# Fitting a minibinder to an NlpE N-terminal domain

The site poses a mixed chemical problem: a binder must cover small and nonpolar residues on exposed strands while accommodating the acidic, basic and polar groups around them. The target is an NlpE N-terminal domain-containing protein from Usitatibacter palustris, possibly a single domain of it, and the binder is a helical miniprotein of 86 residues.

Target sequence: MAFVTPFALAKAPADLEPLILGGFLCKENCFDEEYSFAKDDGERLFNTYTHSRPSISRARWTLEGDRLKVYEDDGKALRYDFRVVRATAKRLVLQQVDSNEPPVVLDRIVEKKKAAPAKQ

Starting binder: NLKEKYSPKEIKLMIKLKELFEKLGISLSDEQAAAIAKHIRFIAALEKQGSADRMKENGIMYMSYEYGMTEEEADEIIEEVLKEIN

Modelled complex:
Amino acid sequence: MAFVTPFALAKAPADLEPLILGGFLCKENCFDEEYSFAKDDGERLFNTYTHSRPSISRARWTLEGDRLKVYEDDGKALRYDFRVVRATAKRLVLQQVDSNEPPVVLDRIVEKKKAAPAKQ
Amino acid sequence: NLKEKYSPKEIKLMIKLKELFEKLGISLSDEQAAAIAKHIRFIAALEKQGSADRMKENGIMYMSYEYGMTEEEADEIIEEVLKEIN
């Protein structure tokens, strides 16, 4: 009797979080133009916005394995329930759970880091 | 009471925001101050990821639209609070 190991699902390592963190521009099938994920003091902060009306961050996100959830500011209303299909240094692909809609495709924003201050 | 709802770090930022807004004649509620403080913490966190410029601009535009301050005034407030965070 050969041993069967249940490793099929172990391909989703716990280190997806570094690839989730950051700011992203919508590439395909998005609800907003821009998506941002941050972490500060253990609090996971989320914002999206559409260019026509600025808004400030009030939402939060959780990540358990490859399951990325976004909650409204009240912490109770689920705004998005995604499965992370792909996460790379350049791209994040999110499939809405229990949906036949095409996946949301996001391209990572890479901004120039604040340079050492000029000597002036 | 504020201590039951907000952390000491959050309260410090809320107090600073209320002071800066009062100089412009604007009285913030605790909820308004907390929301703005959270966004500025978000900006600070995104600076570590090299992606803060757009979120800072969003904060500037939000404060200008919602509270009638100039973009320069909003930028100054955000920068003062960022100094508080380090």

All structures, and every verdict on binding, are computed rather than measured.

At the start, binder helices 2 and 3 supply most of the contacts. Each step edits the running best and is compared with it. Target residues are labelled as such, and all others belong to the binder.

## 1. Asp53→Gln

Asp53, early in helix 3, makes a backbone hydrogen bond to target Glu111 and rests against it, bringing two negative charges together. Honestly, the mutant looks like an improvement in predicted binding. Gln53 keeps the backbone bond without the side-chain contact, so relief of an awkward pairing is a plausible reason. The edit is carried forward.

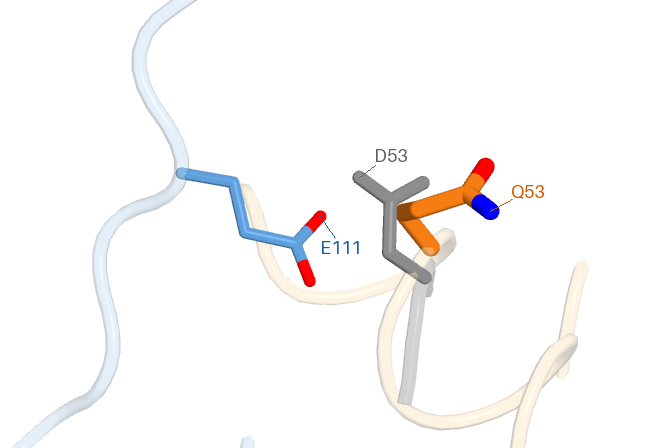
Asp53→Gln beside target Glu111, with the old side chain gray, the new one orange and the target blue. The close-ups each come from a single predicted structure, whose polar contacts are dashed; the text counts only contacts that most of the models share.

## 2. Gln53→Glu

Gln53 holds target Glu111 through its backbone alone. In the modelled complex, the glutamate variant is roughly affinity-neutral. The backbone bond persists and the like-charge contact returns, so charge alone seems not to explain step 1. The extra length shared by glutamine and glutamate may matter. The running best keeps Gln53.

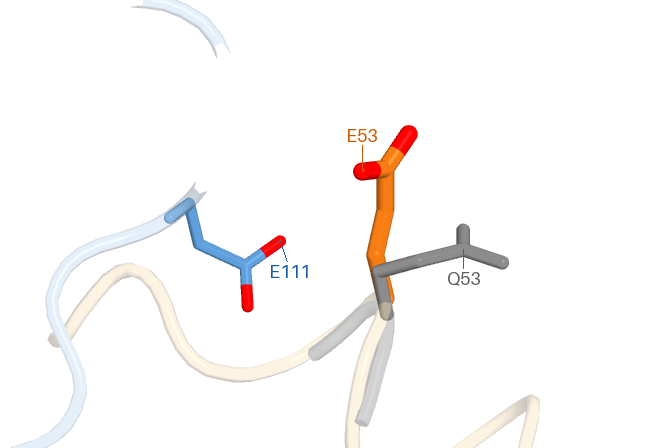
Gln53→Glu beside target Glu111.

## 3. Ser51→Asn

Ser51, at the head of helix 3, hydrogen-bonds to the backbone of target Gly23 and touches target Ile109. With asparagine, predicted binding goes down. Asn51 bonds to the backbone of target Ile109 instead, which suggests that the compact hydroxyl fits better beside the strand than a larger amide. Ser51 stays.

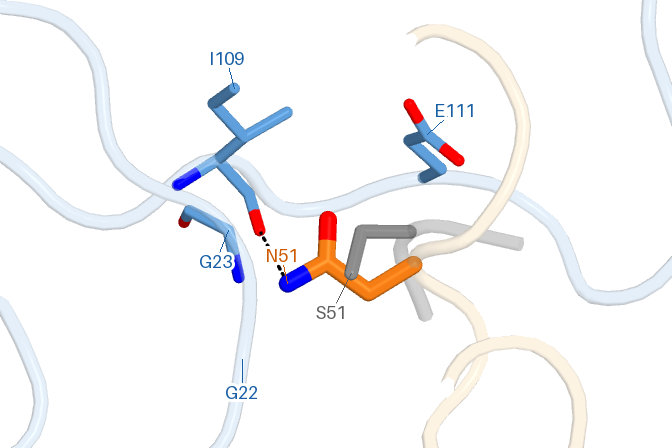
Ser51→Asn among target Gly22, Gly23, Ile109 and Glu111.

## 4. Ala52→Gly

Ala52 in helix 3 also makes a backbone hydrogen bond to target Glu111. The computed change in binding is an increase. Gly52 retains that bond, while His39 and Phe42 regain contacts with target Ser57 and Arg54 loses some of its own. Removing the methyl group may let the helices settle differently. The edit joins the running best.

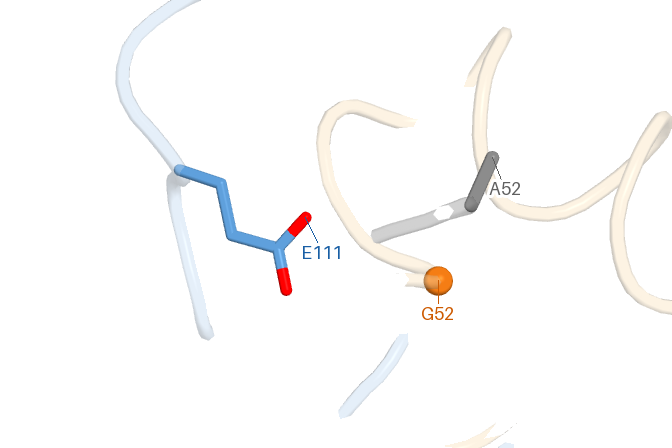
Ala52→Gly next to target Glu111.

## 5. Gln49→Leu + Met55→Gln

Gln49, ending helix 2, lies against target Leu21 and Gly22, and Met55 in helix 3 against target Asn47 and Tyr49. The double mutant looks like a gain in predicted affinity. Leu49 covers the same patch with a nonpolar side chain, and Gln55 hydrogen-bonds to target Ser36. Both seem suited to their surroundings, but neither can be credited separately. Both are kept.

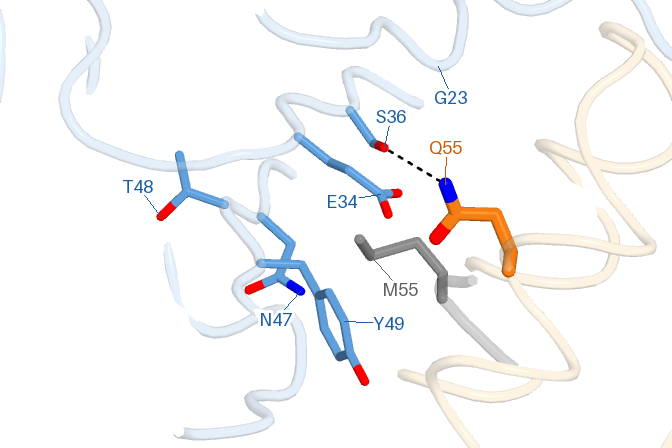
Met55→Gln with target Glu34, Ser36, Asn47 and Tyr49.

## 6. Gly50→Tyr + Arg54→Glu

Gly50, in the loop between helices 2 and 3, bonds backbone to backbone with target Glu111. Arg54 forms a salt bridge with target Glu34 and contacts target Ile109 and Glu111. The variant is predicted to be about affinity-neutral.

Tyr50 spreads over target Gly22, Gly23 and Ile109 and bonds to target Ser36, whereas Glu54 faces target Glu34 with a like charge. A gain and a loss may cancel. Neither edit is kept.

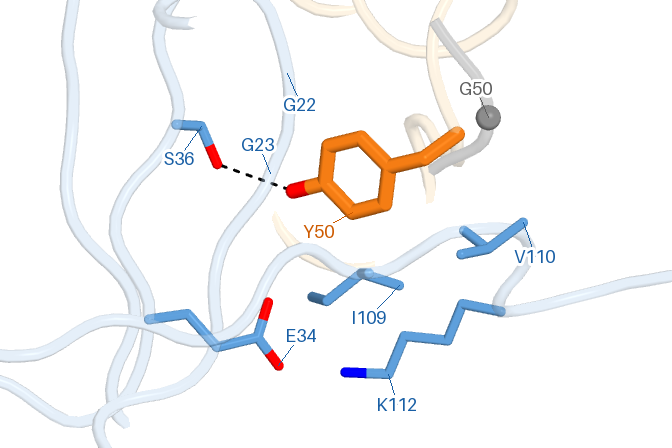
Gly50→Tyr with target Gly22, Gly23, Ser36 and Ile109.

## 7. Leu49→Pro

Leu49 covers target Leu21 and Gly22. With proline there, modelled binding falls. Pro49 has no lasting contact with the target, and Gly52 and Gln53 lose their backbone bonds to target Glu111. Proline lacks an amide hydrogen and restricts the backbone, so it probably disturbs the turn into helix 3 as well. Leu49 stays.

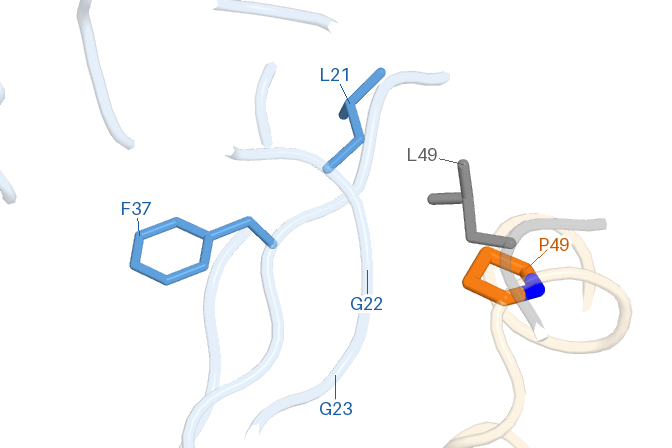
Leu49→Pro near target Leu21, Gly22, Gly23 and Phe37.

## 8. Asn58→Met

Asn58 in helix 3 hydrogen-bonds to target Glu34 and leans on target Tyr49. The computed change in binding is essentially none. Met58 gives up the bond but lies along target Tyr49, Pro54 and Ser55, so broader packing may repay the polar loss. The running best keeps Asn58.

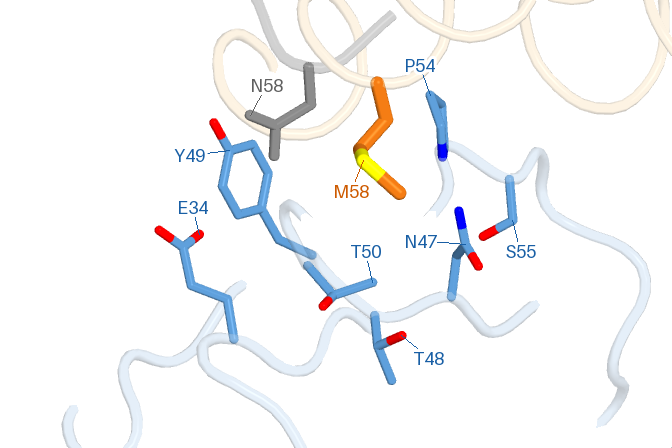
Asn58→Met with target Glu34, Tyr49, Pro54 and Ser55.

## 9. Arg41→Met

Arg41 in helix 2 forms salt bridges with target Asp40 and Glu43. This mutant looks like a step backward for predicted binding. Met41 only grazes target Asp40. Methionine offers length without charge, which likely leaves this acidic patch short of a partner. The edit is dropped.

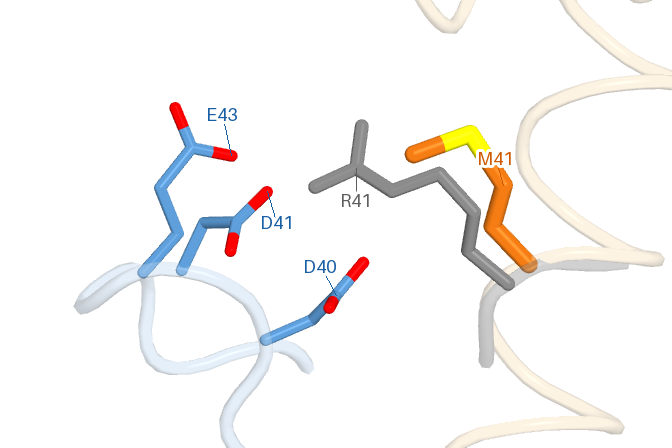
Arg41→Met facing target Asp40, Asp41 and Glu43.

## 10. Ala35→Lys + His39→Tyr

Both positions lie on helix 2, opposite a target loop. Ala35 scarcely reaches target Ile56 and Arg58, while His39 touches target Ile56 and hydrogen-bonds to target Ser57. In the modelled complex, the pair is affinity-enhancing.

Lys35 lies against target Ile56 and Arg58, and Tyr39 against target Asn47 and Ile56. Glu31 also gains a salt bridge to target Arg58. Fuller coverage by larger side chains may outweigh the lost hydrogen bonds, though each edit's share is unknown. Both are carried forward.

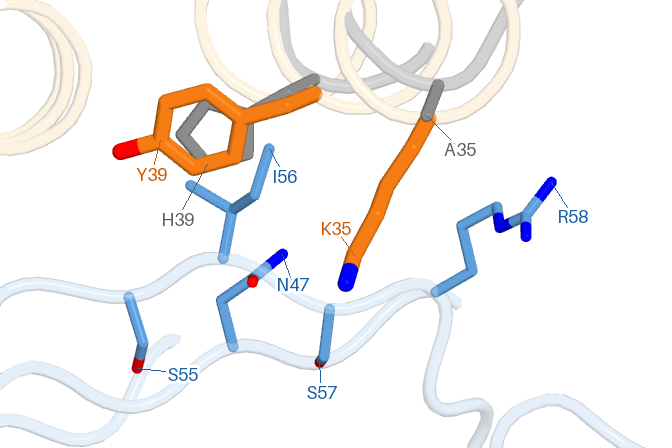
Ala35→Lys + His39→Tyr with target Asn47, Ile56, Ser57 and Arg58.

## 11. Phe42→Ile + Asn58→Ile

Phe42 in helix 2 spans target Ser36, Ala38, Leu45, Phe46 and Asn47, and Asn58 engages target Glu34 and Tyr49. Predicted binding goes down. Ile42 reaches only target Ala38 and Leu45, and Ile58 touches target Tyr49 but loses the hydrogen bond. A branched side chain probably covers the strands less well than a flat ring, although either edit could be responsible. Neither is kept.

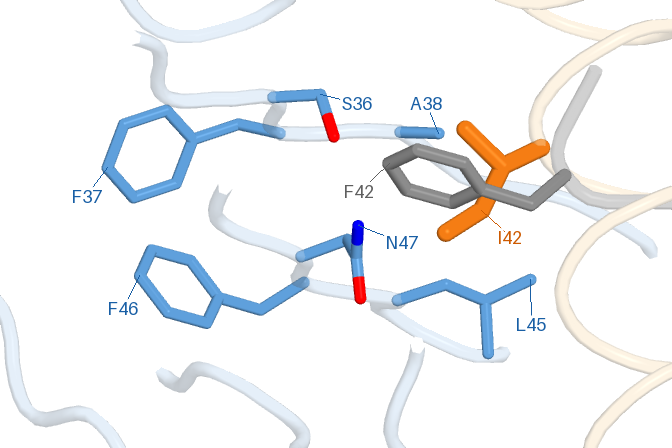
Phe42→Ile over target Ser36, Ala38, Leu45, Phe46 and Asn47.

## 12. Asn58→Ala

Asn58, with its bond to target Glu34 and its contact with target Tyr49, is now edited alone. The computed change in binding is a large decrease. Ala58 retains only the tyrosine contact, and Glu31 and Tyr39 lose contacts farther away. Taken with step 8, this suggests that the position needs either its hydrogen bond or extended packing, and alanine supplies neither. Asn58 stays.

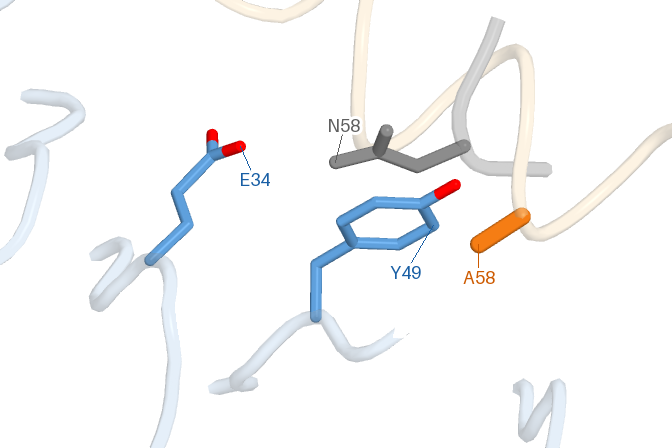
Asn58→Ala with target Glu34 and Tyr49.

## 13. Ile36→Pro

Ile36, within helix 2, only brushes target Ile56. The mutant looks like a setback for predicted affinity. Pro36 makes no persistent target contact, and the salt bridges from Glu31 to target Arg58 and from Lys38 to target Glu43 disappear, although Lys9 gains others. Proline likely distorts the helix that positions these side chains. The edit is dropped.

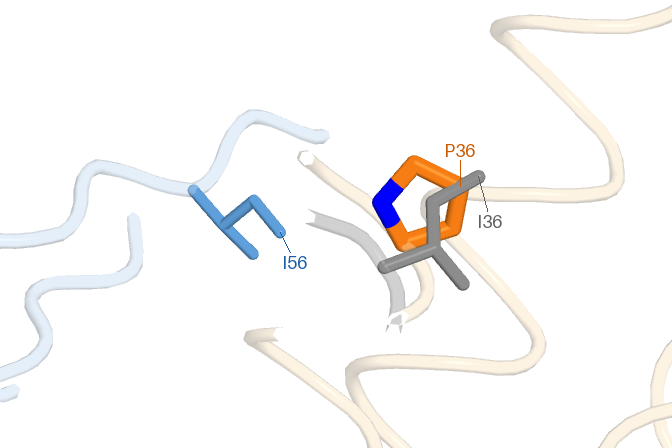
Ile36→Pro near target Ile56.

## 14. Leu49→Met + Ser51→His

On either side of the binder's loop, Leu49 covers target Leu21, Gly22 and Ala38, and Ser51 bonds to target Gly23 and touches target Ile109. The variant is predicted to be strongly affinity-reducing.

Met49 retains only target Leu21. His51 touches target Gly22 and bonds to the backbone of target Ile109, while Gly50 loses its bond to target Glu111. The echo of step 3 suggests limited room at position 51, but methionine may share the blame. Neither edit is kept.

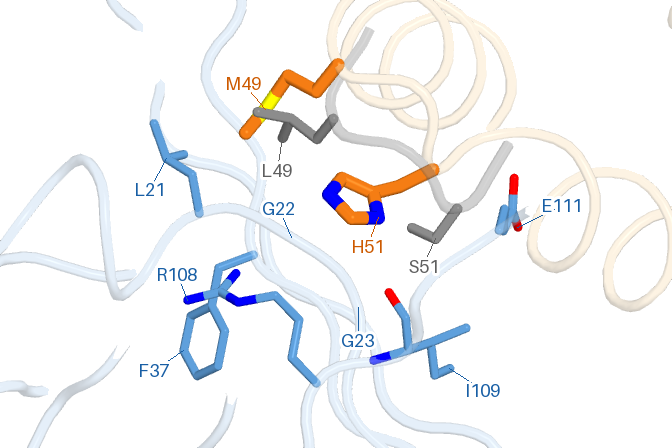
Leu49→Met + Ser51→His with target Leu21, Gly22, Gly23, Ile109 and Glu111.

## 15. Leu46→Val + Asn58→Gln

Leu46 in helix 2 sits over target Gly22 and Ala38, and Asn58 still meets target Glu34 and Tyr49. Modelled binding drops. Val46 touches target Ser36 instead, while Gln58 trades the acid for bonds to the backbone of target Thr48 and Ser55 and packs more widely. Valine may be too short to cover leucine's patch, but the effects are not separated. The running best is unchanged.

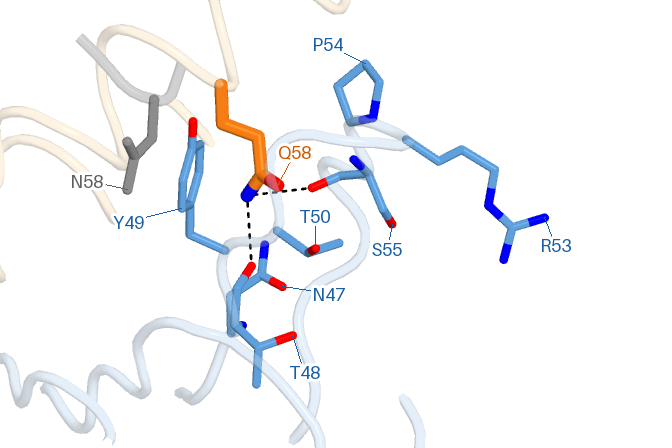
Asn58→Gln with target Thr48, Tyr49, Pro54 and Ser55.

## 16. Ile36→Tyr + Leu49→Tyr

On helix 2, Ile36 hardly meets target Ile56, while Leu49 rests on target Leu21, Gly22 and Ala38. The computed change in binding is a steep decrease. Tyr36 now lies against target Ile56, but the binder's Tyr49 misses target Ala38, and Glu31, Tyr39 and Met61 all lose contacts. One or both rings may push the binder out of its fit. Neither edit is kept.

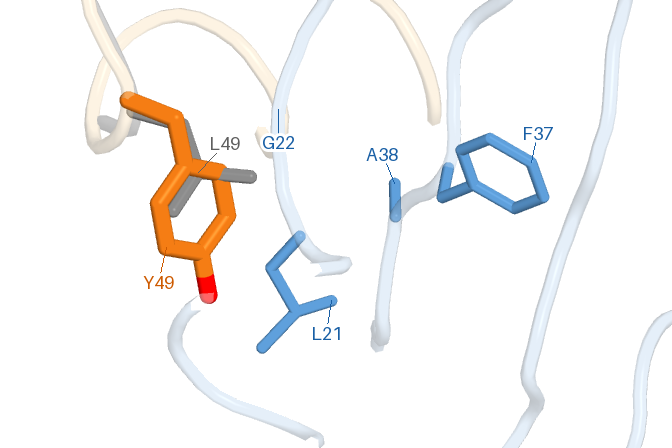
Binder Leu49→Tyr with target Leu21, Gly22, Phe37 and Ala38.

## The resulting design

The overall best is the design from step 10, carrying Ala35→Lys + His39→Tyr + Gln49→Leu + Ala52→Gly + Asp53→Gln + Met55→Gln. Its predicted binding is far better than that of the start, and its interface is modelled with confidence.

Final binder: NLKEKYSPKEIKLMIKLKELFEKLGISLSDEQAAKIAKYIRFIAALEKLGSGQRQKENGIMYMSYEYGMTEEEADEIIEEVLKEIN

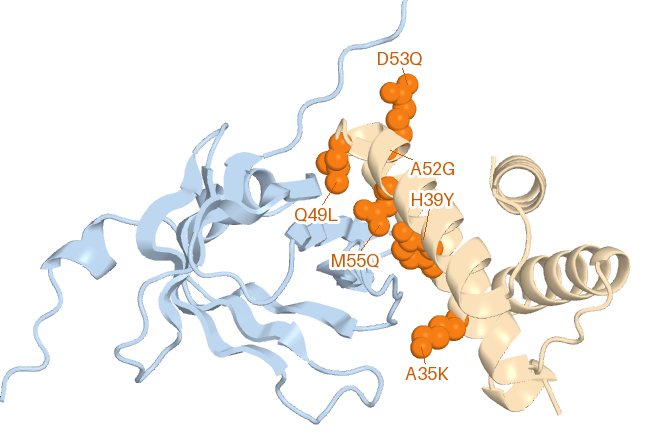
The whole final complex, with the target pale blue, the binder pale orange and the side chains that differ from the start as orange spheres.

## What this target wants from a binder

The predictions favor a nonpolar center on helix 2, with an aromatic ring at position 42 and leucines at 46 and 49, though much of that evidence comes from paired edits. Beside it they favor positive charge, with Arg41 meeting target Asp40 and Lys38 meeting target Glu43. The long Lys35 and aromatic Tyr39 together suit the loop around target Ile56.

At the turn into helix 3, the models prefer small residues, Ser51 and Gly52, where the binder's backbone bonds to target Glu111. Glutamine is preferred to aspartate at 53, with glutamate about as good. Farther along, the favored design pairs Arg54 and Asn58 with target Glu34, and Gln55 with target Ser36. Position 58 also tolerates the broader packing of methionine.

The predictions argue against proline in helix 2, loss of the charge at 41, larger side chains at 51, alanine at 58, and tyrosines at 36 and 49 together.